A minibinder against a Pseudonocardiaceae carrier domain

A serine at the start of a helix marks this site on a carrier domain-containing protein from Pseudonocardiaceae, with a largely nonpolar surface beside it. The binder is a helical miniprotein of 94 residues. All structures and binding effects here are computed, and none is measured.

Target: MPRTDEIKEWVVRNFAPDVTAAELPDDYDLLASGLITSLSLVRLVTGLAAEFDVDIDAADLRPDYFRSVSTIAEFLGATPQPQA

Starting binder: SRLEKKLRKLLEEFFKLLEEFDKVKAELKKAKKGGKKKLKKKIKKYKKKIIKTRRKLRVTLYKYEEEEEEYEDEEEDKMIMNIKIINKLGAAIL

Computed backbone of the complex, before any changes:
């Protein structure tokens, strides 16, 4: 299953419930648009860590990683997952 | 523990500051003539408070991890994760 589609559905459900995943481009700038702001950025990263099993101790949390669904997918693919 | 309670209070304060900061930023974006100067001053005030509270979170978490690393529950784990994320995001929150 493509991870980008999963991430997009999750982002839309949690942060943009008024649109469908099909209406949100993968490269839409979530930060510049104002959809993700100071509080919701913390909530986004926390939610990603929980939903996609990110090891936040090992992760590098640069703001550019969370700019769009595409960059979030790259972040999740490059970040080590905690061992169960 | 006393450090755990302090962390919870600081984290609650931090989230409240971020919520208020977001509201002022939204007001600034909608503001027209004459109101922007006061809103920009408010933004600087909130930035200072957020930076100060984030620093307290970092110091207090360091002390907490030295003293209580063995006895965490699920709610405590979530609190610690939030604080670690806040610290790593740093200035990006502002």
């Amino acid at each position: 299953m493509p991870r980008t589609d999963e991430i997009k559905e999750w982002v839309v459900r949690n942060f943009a419930p008024d649109v469908t995943a099909a209406e949100l481009p993968d490269d839409y700038d979530l930060l510049a648009s104002g959809l993700i702001t100071s509080l919701s950025l913390v909530r986004l990263v926390t939610g990603l860590a929980a939903e996609f099993d990110v090891d936040i101790d090992a992760a590098d949390l640069r703001p550019d990683y969370f700019r769009s669904v595409s960059t979030i997918a790259e972040f999740l693919g490059a970040t080590p997952q905690p061992q169960a | 523990s006393r450090l755990e309670k302090k962390l919870r209070k600081l984290l609650e304060e931090f989230f409240k500051l971020l919520e208020e900061f977001d509201k002022v930023k939204a007001e600034l974006k909608k503001a027209k003539k004459g109101g922007k100067k006061k809103l920009k001053k408010k933004i600087k005030k909130y930035k200072k408070k957020i930076i100060k509270t984030r620093r307290k979170l970092r110091v207090t978490l360091y002390k907490y991890e030295e003293e209580e690393e063995e006895y965490e529950d699920e709610e405590e784990d979530k609190m610690i994760m939030n604080i670690k994320i806040i610290n790593k995001l740093g200035a990006a929150i502002l």

The binder's first helix meets target Thr37, Ser38 and Leu39, while its third lies along target Val42, Val45, Thr46 and the stretch from Ile56 to Pro63. Substituted residues always belong to the binder, and the residues they touch to the target.

1. The first mutant has threonine in place of Ile85, which touches Val45, Thr46, Ile56 and Leu61, and phenylalanine in place of Leu89, which touches Val42 and Val45. When both are introduced, predicted binding improves, and this becomes the running best. Thr85 hydrogen-bonds to Thr46, while Phe89 reaches Leu41, Val45, Leu61, Arg62, Pro63 and Phe66. The ring probably fills this nonpolar pocket better, though neither substitution is tested alone.

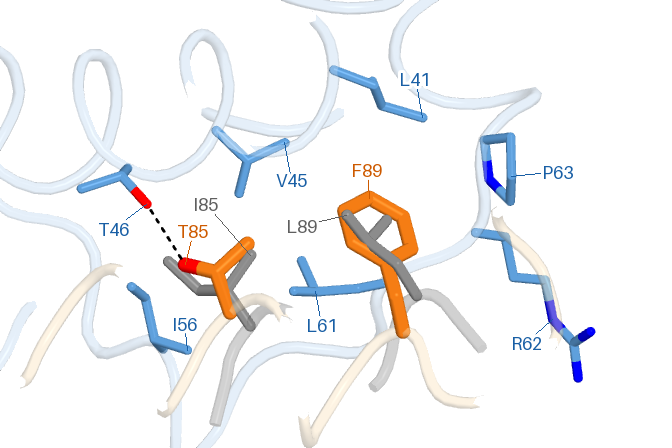
Phenylalanine in place of Leu89 and threonine in place of Ile85 near target Val45, Thr46 and Leu61, with old side chains gray, new ones orange and target residues blue. Each close-up shows one of several predicted models, with close polar atoms joined by dashes; the discussion ignores those that don't recur across predictions.

2. Valine goes in place of Met81, which rests on Ala49, Ala50 and Ile56, and leucine in place of Ile93, whose backbone hydrogen-bonds to Ser38. In this variant, the modelled hold on the target is much weaker. The binder shifts, bringing Val81 to Leu39 and pulling binder Leu18 off Ser38 and Leu39. Why such mild substitutions move it is unclear.

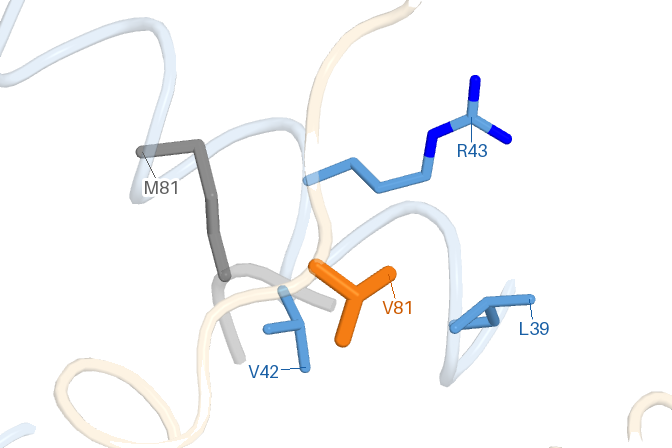
Valine in place of Met81 near target Leu39, Val42 and Arg43, with the old binder laid onto the new pose.

3. Arginine goes in place of both Lys84, which forms a salt bridge with Asp57, and Ile93, the partner of Ser38. Introducing the pair sharply lowers predicted affinity. Arg84 keeps the bridge, but the binder shifts and Arg93 pairs with Asp60, close to target Arg62. Repulsion between these arginines and loss of the Ser38 bond may both contribute.

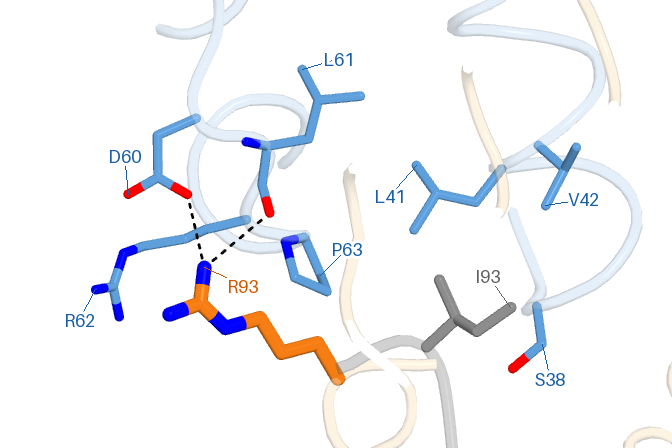
Arginine in place of Ile93 near target Ser38, Asp60 and Arg62.

4. This mutant has leucine in place of Phe21 and asparagine in place of Ile93, both touching Ser38, plus glutamine in place of Asp22, which hydrogen-bonds to Thr37, Ser38 and the backbone of Ser38 and Leu39. It should bind far less avidly than the running best, by prediction. No reliable pose emerges. A carboxylate suits the exposed backbone NH groups at a helix's start, and a longer, neutral amide may serve them poorly.

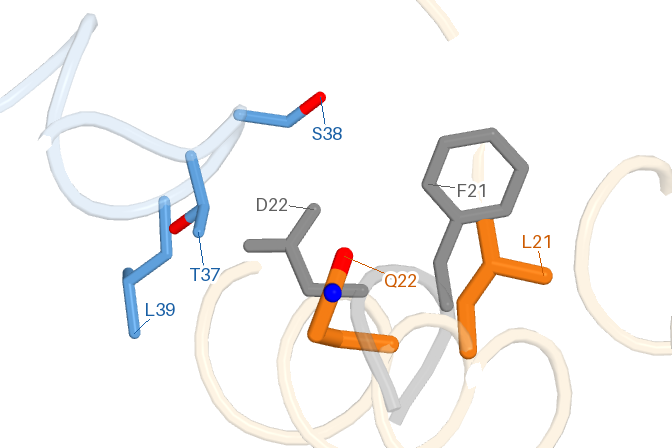
Glutamine in place of Asp22 and leucine in place of Phe21 beside target Thr37, Ser38 and Leu39.

5. Serine goes in place of Asn82 and glutamate in place of Thr85, both hydrogen-bonded to Thr46, with serine in place of Ile93 at Ser38. With these, computed binding comes out far weaker. The binder's placement is uncertain, but burying a charge against Val42 and Val45 is a plausible cost.

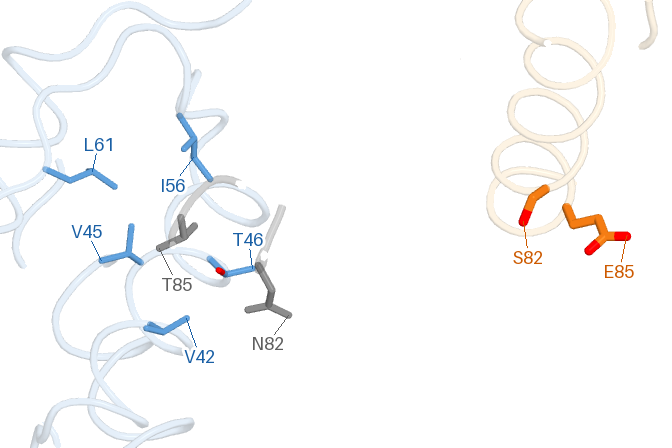
Glutamate in place of Thr85 and serine in place of Asn82, laid onto the earlier pose near target Val42, Val45 and Thr46.

6. Glutamate goes in place of Asp22, at the start of the Ser38 helix, and isoleucine in place of Lys29, which grazes Ala32. When they enter the running best, predicted binding is weakened. Glu22 still bonds to Ser38 but loses the hydrogen bonds to Thr37 and the Leu39 backbone, and Ile29 makes no lasting contact. Length seems to matter at position 22 even when charge is kept.

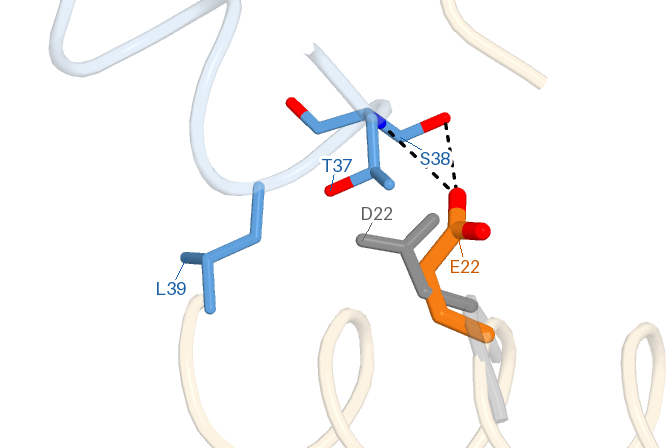
Glutamate in place of Asp22 beside target Thr37, Ser38 and Leu39.

7. Lysine goes in place of Asp22 and alanine in place of Ile93, both bonded to Ser38, with asparagine in place of Phe89 in the Leu61 pocket. In this variant, the predicted hold is much weaker. No dependable arrangement is found. Lysine cannot accept the backbone's hydrogen bonds, and asparagine probably leaves the pocket underfilled.

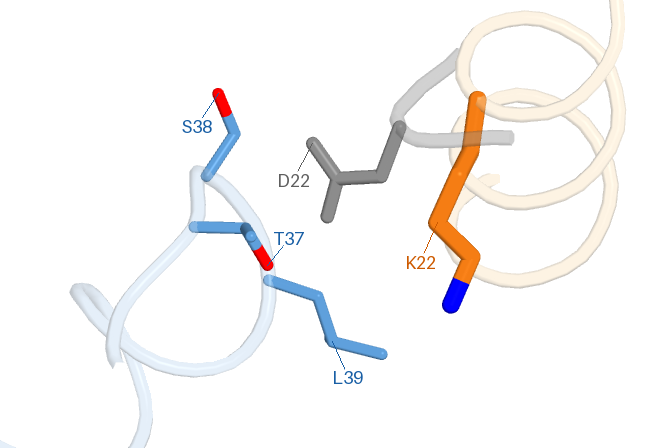
Lysine in place of Asp22, laid onto the earlier pose beside target Thr37, Ser38 and Leu39.

8. Aspartate goes in place of Phe15, which covers Leu39 and Val42, and threonine in place of both Lys84 (paired with Asp57) and Ile93 (bonded to Ser38). Introducing all three greatly lowers computed affinity. The pose is unresolved, and losing nonpolar cover together with a salt bridge may be responsible.

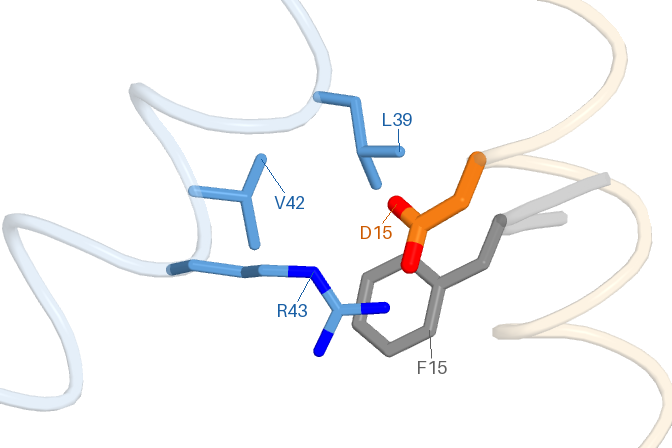
Aspartate in place of Phe15, laid onto the earlier pose near target Leu39, Val42 and Arg43.

9. Phenylalanine goes in place of Glu19 (on Leu39) and of Met81 (on Ala49, Ala50 and Ile56), with leucine in place of Phe89 in the pocket. This binder is expected to bind far less avidly than the running best. Its position is uncertain. The starting binder docks with Leu89, so crowding by the new rings may add to the cost of a smaller pocket residue.

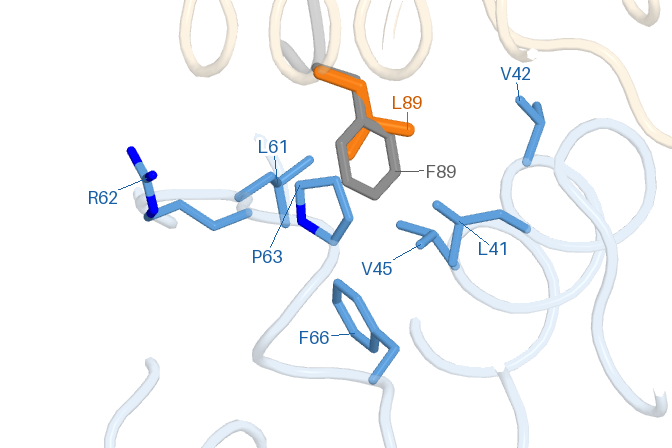
Leucine in place of Phe89 near target Leu41, Leu61, Pro63 and Phe66.

10. Tyrosine goes in place of Phe15, on Leu39 and Val42, and alanine in place of Leu18, on Ser38 and Leu39. With these, modelled binding comes out much weaker. Tyr15 keeps the old contacts and adds Arg43, whereas Ala18 reaches only Leu39. Thinner packing around Ser38 is the likelier cause, though the hydroxyl may also cost something.

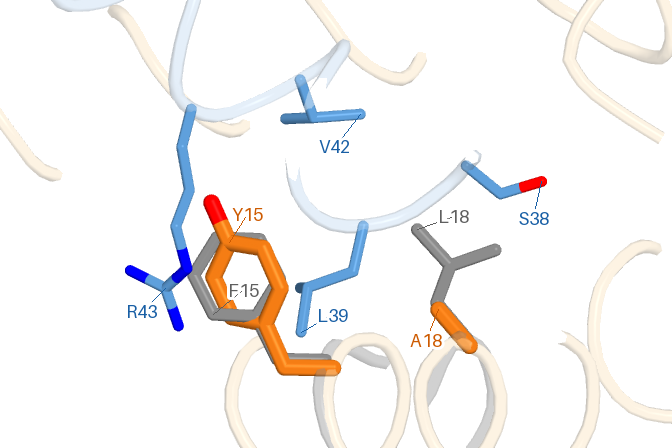
Tyrosine in place of Phe15 and alanine in place of Leu18 near target Ser38, Leu39, Val42 and Arg43.

11. The mutant carries glycine in place of Asp22 (at Thr37 through Leu39), lysine in place of Met81 (on Ala49, Ala50 and Ile56) and methionine in place of Thr85 (on Val42, Val45 and Thr46). When these are introduced, predicted binding is greatly weakened. No trustworthy pose results. Glycine removes the carboxylate and may also loosen the binder's helix.

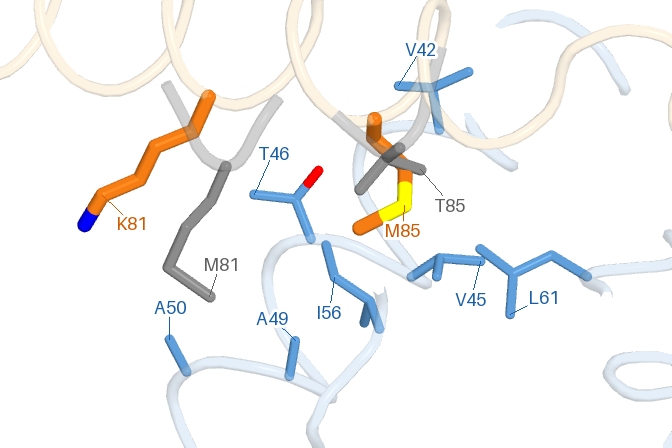
Methionine in place of Thr85 and lysine in place of Met81 near target Val45, Thr46, Ala50 and Ile56.

12. Valine goes in place of Leu18 (on Ser38 and Leu39), methionine in place of Thr85 (on Val42, Val45 and Thr46) and aspartate in place of Phe89 (in the pocket). In this variant, the computed hold is far weaker. The docking is unreliable, plausibly because the nonpolar pocket cannot compensate a carboxylate for losing its water.

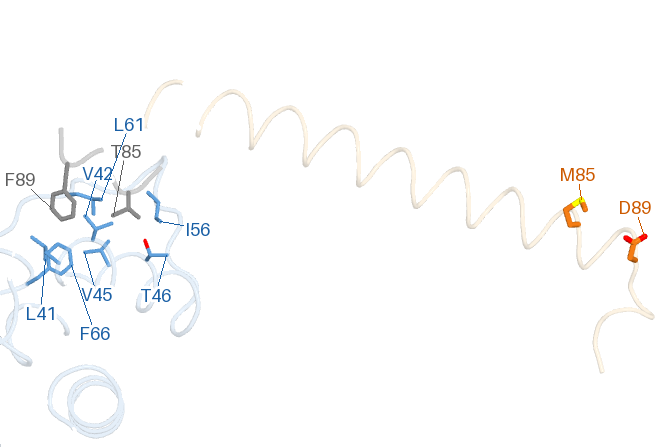
Aspartate in place of Phe89 and methionine in place of Thr85, laid onto the earlier pose near target Val45, Leu61 and Phe66.

13. Glutamine goes in place of Thr85, bonded to Thr46, and tryptophan in place of Ile93, bonded to Ser38. Introducing them sharply lowers predicted affinity. The model settles on no clear pose, and either larger side chain could be crowding the interface.

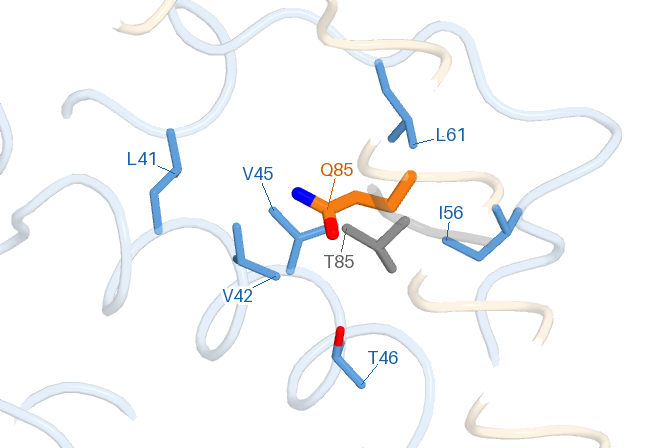
Glutamine in place of Thr85 near target Val42, Val45 and Thr46.

14. Asparagine goes in place of Glu19, on Leu39, and leucine in place of Phe89, in the pocket. This binder is predicted to bind less avidly than the running best. Asn19 still touches Leu39, while Leu89 meets Leu41, Val42 and Leu61 but misses Val45, Arg62, Pro63 and Phe66. The ring's reach is probably what is lacking.

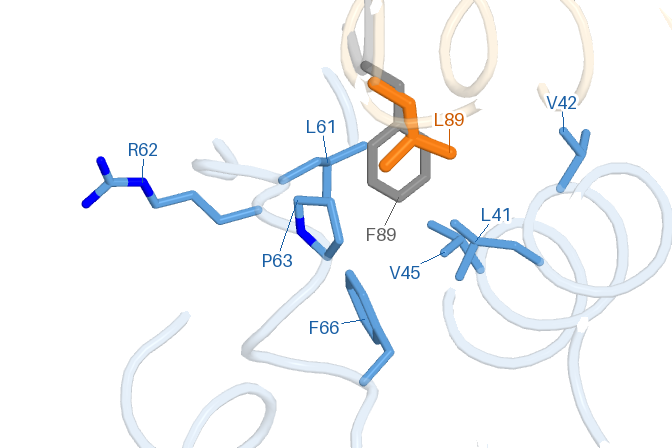
Leucine in place of Phe89 among target Leu41, Val42, Leu61 and Phe66.

15. Lysine goes in place of Glu19 (on Leu39), leucine in place of Asp22 (at Thr37 through Leu39) and histidine in place of Asn82 (bonded to Thr46). With these, computed binding comes out far weaker. All three still touch the target, but the hydrogen bonds from positions 22 and 82 vanish. Packing apparently cannot replace them.

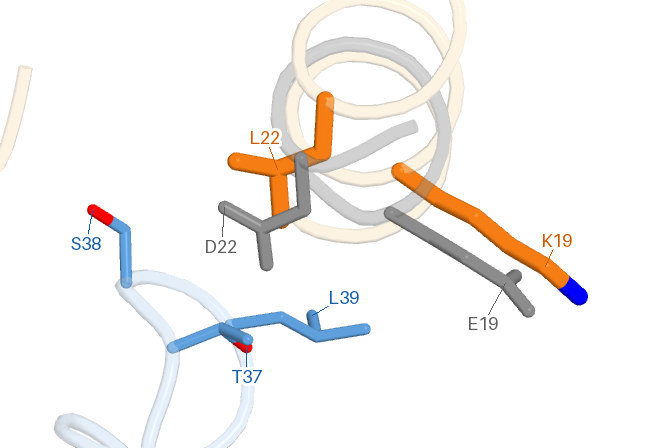
Leucine in place of Asp22 and lysine in place of Glu19 beside target Thr37, Ser38 and Leu39.

16. Glutamate goes in place of Phe15, on Leu39 and Val42, and threonine in place of Phe21, on Ser38. When both are introduced, modelled binding is weakened. Glu15 keeps Leu39 and gains a salt bridge with Arg43 but leaves Val42, and Thr21 has no regular contact. The new charge pair seems not to repay the lost packing.

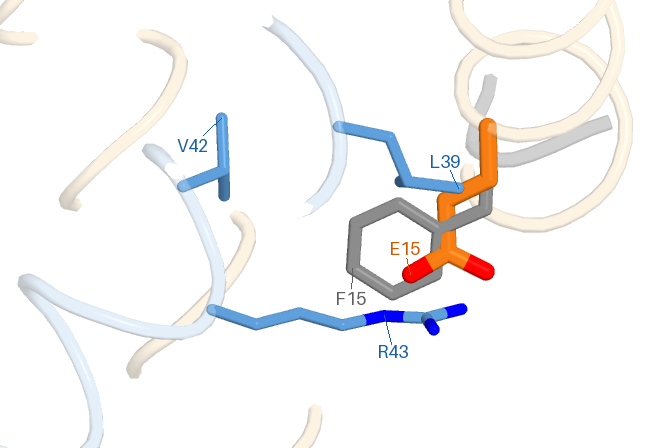
Glutamate in place of Phe15 near target Leu39, Val42 and Arg43.

17. Glycine goes in place of Asp22 (at Thr37 through Leu39), valine in place of Thr85 (on Val42, Val45 and Thr46) and arginine in place of Lys88, which touches Ile56 and Leu61 and bonds to the Asp57 and Ala59 backbone. In this variant, the predicted hold is much weaker. Val85 meets Val42, Val45 and Ile56, and Arg88 keeps the backbone bonds. Gly22 loses steady contact, making it the main suspect.

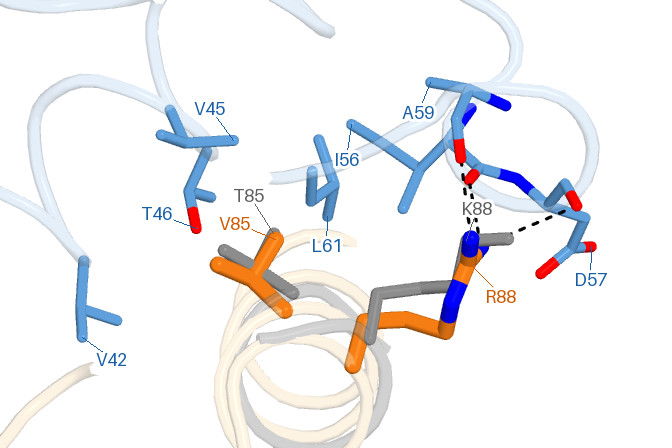
Arginine in place of Lys88 and valine in place of Thr85 near target Val45, Ile56, Asp57 and Ala59.

18. Arginine goes in place of Lys25 (grazing Ser38), alanine in place of Met81 (on Ala49, Ala50 and Ile56) and valine in place of Thr85 (on Val42, Val45 and Thr46). Introducing these raises predicted affinity, and the mutant becomes the running best. Arg25 and Ala81 only brush the target, while Val85 gives up the Thr46 hydrogen bond and adds Ile56 and Leu61. A nonpolar group of threonine's size probably suits this surface, though the credit cannot be divided.

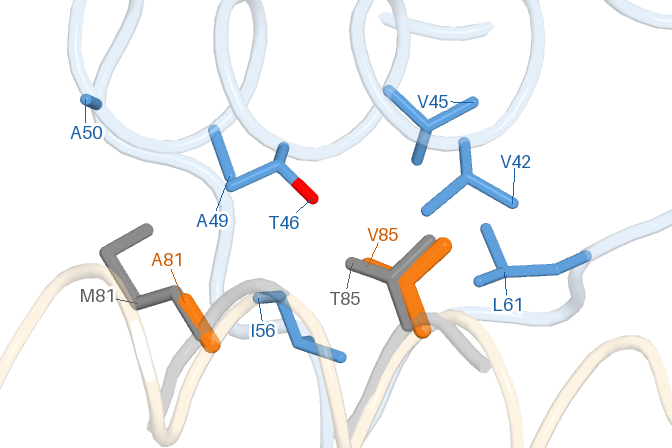
Valine in place of Thr85 and alanine in place of Met81 near target Val42, Val45, Ile56 and Leu61.

19. Histidine goes in place of Ala81, which skims Thr46 and Ile56, and alanine in place of Lys88, bonded to the Asp57 and Ala59 backbone. This binder is expected to bind far less avidly than the running best. His81 rests on Ile56, and Ala88 keeps only Leu61. The lost backbone bonds are a likely cause.

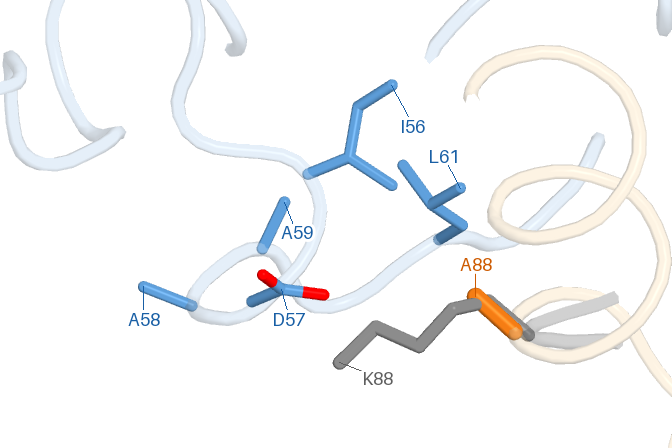
Alanine in place of Lys88 near target Asp57, Ala59 and Leu61.

The best design overall is mutant 18, which differs from the start by Arg25, Ala81, Val85 and Phe89. It is predicted to bind far better than the starting binder, with a confidently modelled interface.

Final binder: SRLEKKLRKLLEEFFKLLEEFDKVRAELKKAKKGGKKKLKKKIKKYKKKIIKTRRKLRVTLYKYEEEEEEYEDEEEDKMIANIKVINKFGAAIL

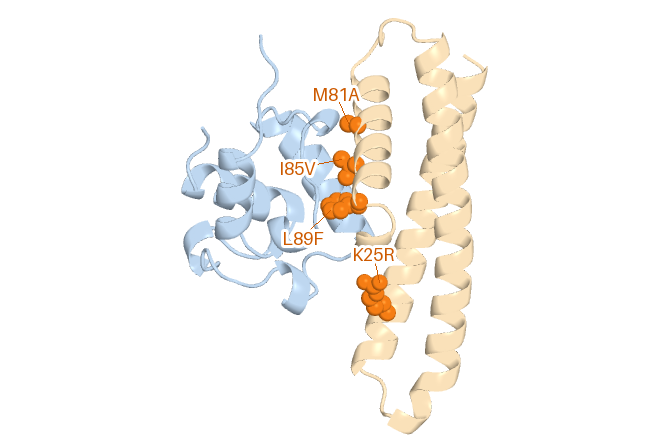
The final complex, with the target pale blue, the binder pale orange and side chains that differ from the start as orange spheres.

The predictions favor nonpolar packing flanked by well-placed hydrogen bonds, although every mutant combines substitutions and single-position lessons remain inferences. On the binder's first helix, they favor aspartate at 22 to cap the start of the target's Ser38 helix, with Phe15 and Leu18 covering target Leu39. On the third, they favor an aromatic ring at 89 for the pocket around target Leu41, Leu61, Pro63 and Phe66, and a compact, branched residue at 85, preferably valine. Binder Lys88 supplies hydrogen bonds to the target backbone, binder Lys84 pairs with target Asp57, and binder Asn82 bonds to target Thr46. Position 81 can be small.

The predictions argue against replacing binder Asp22, even with glutamate, and against long side chains at 85, polar ones at 89, acidic ones at 15, or shortening 18 or 88. Binder Ile93 also appears worth keeping: every mutant that replaces it is predicted to bind far worse, although its backbone bond to target Ser38 does not explain that sensitivity.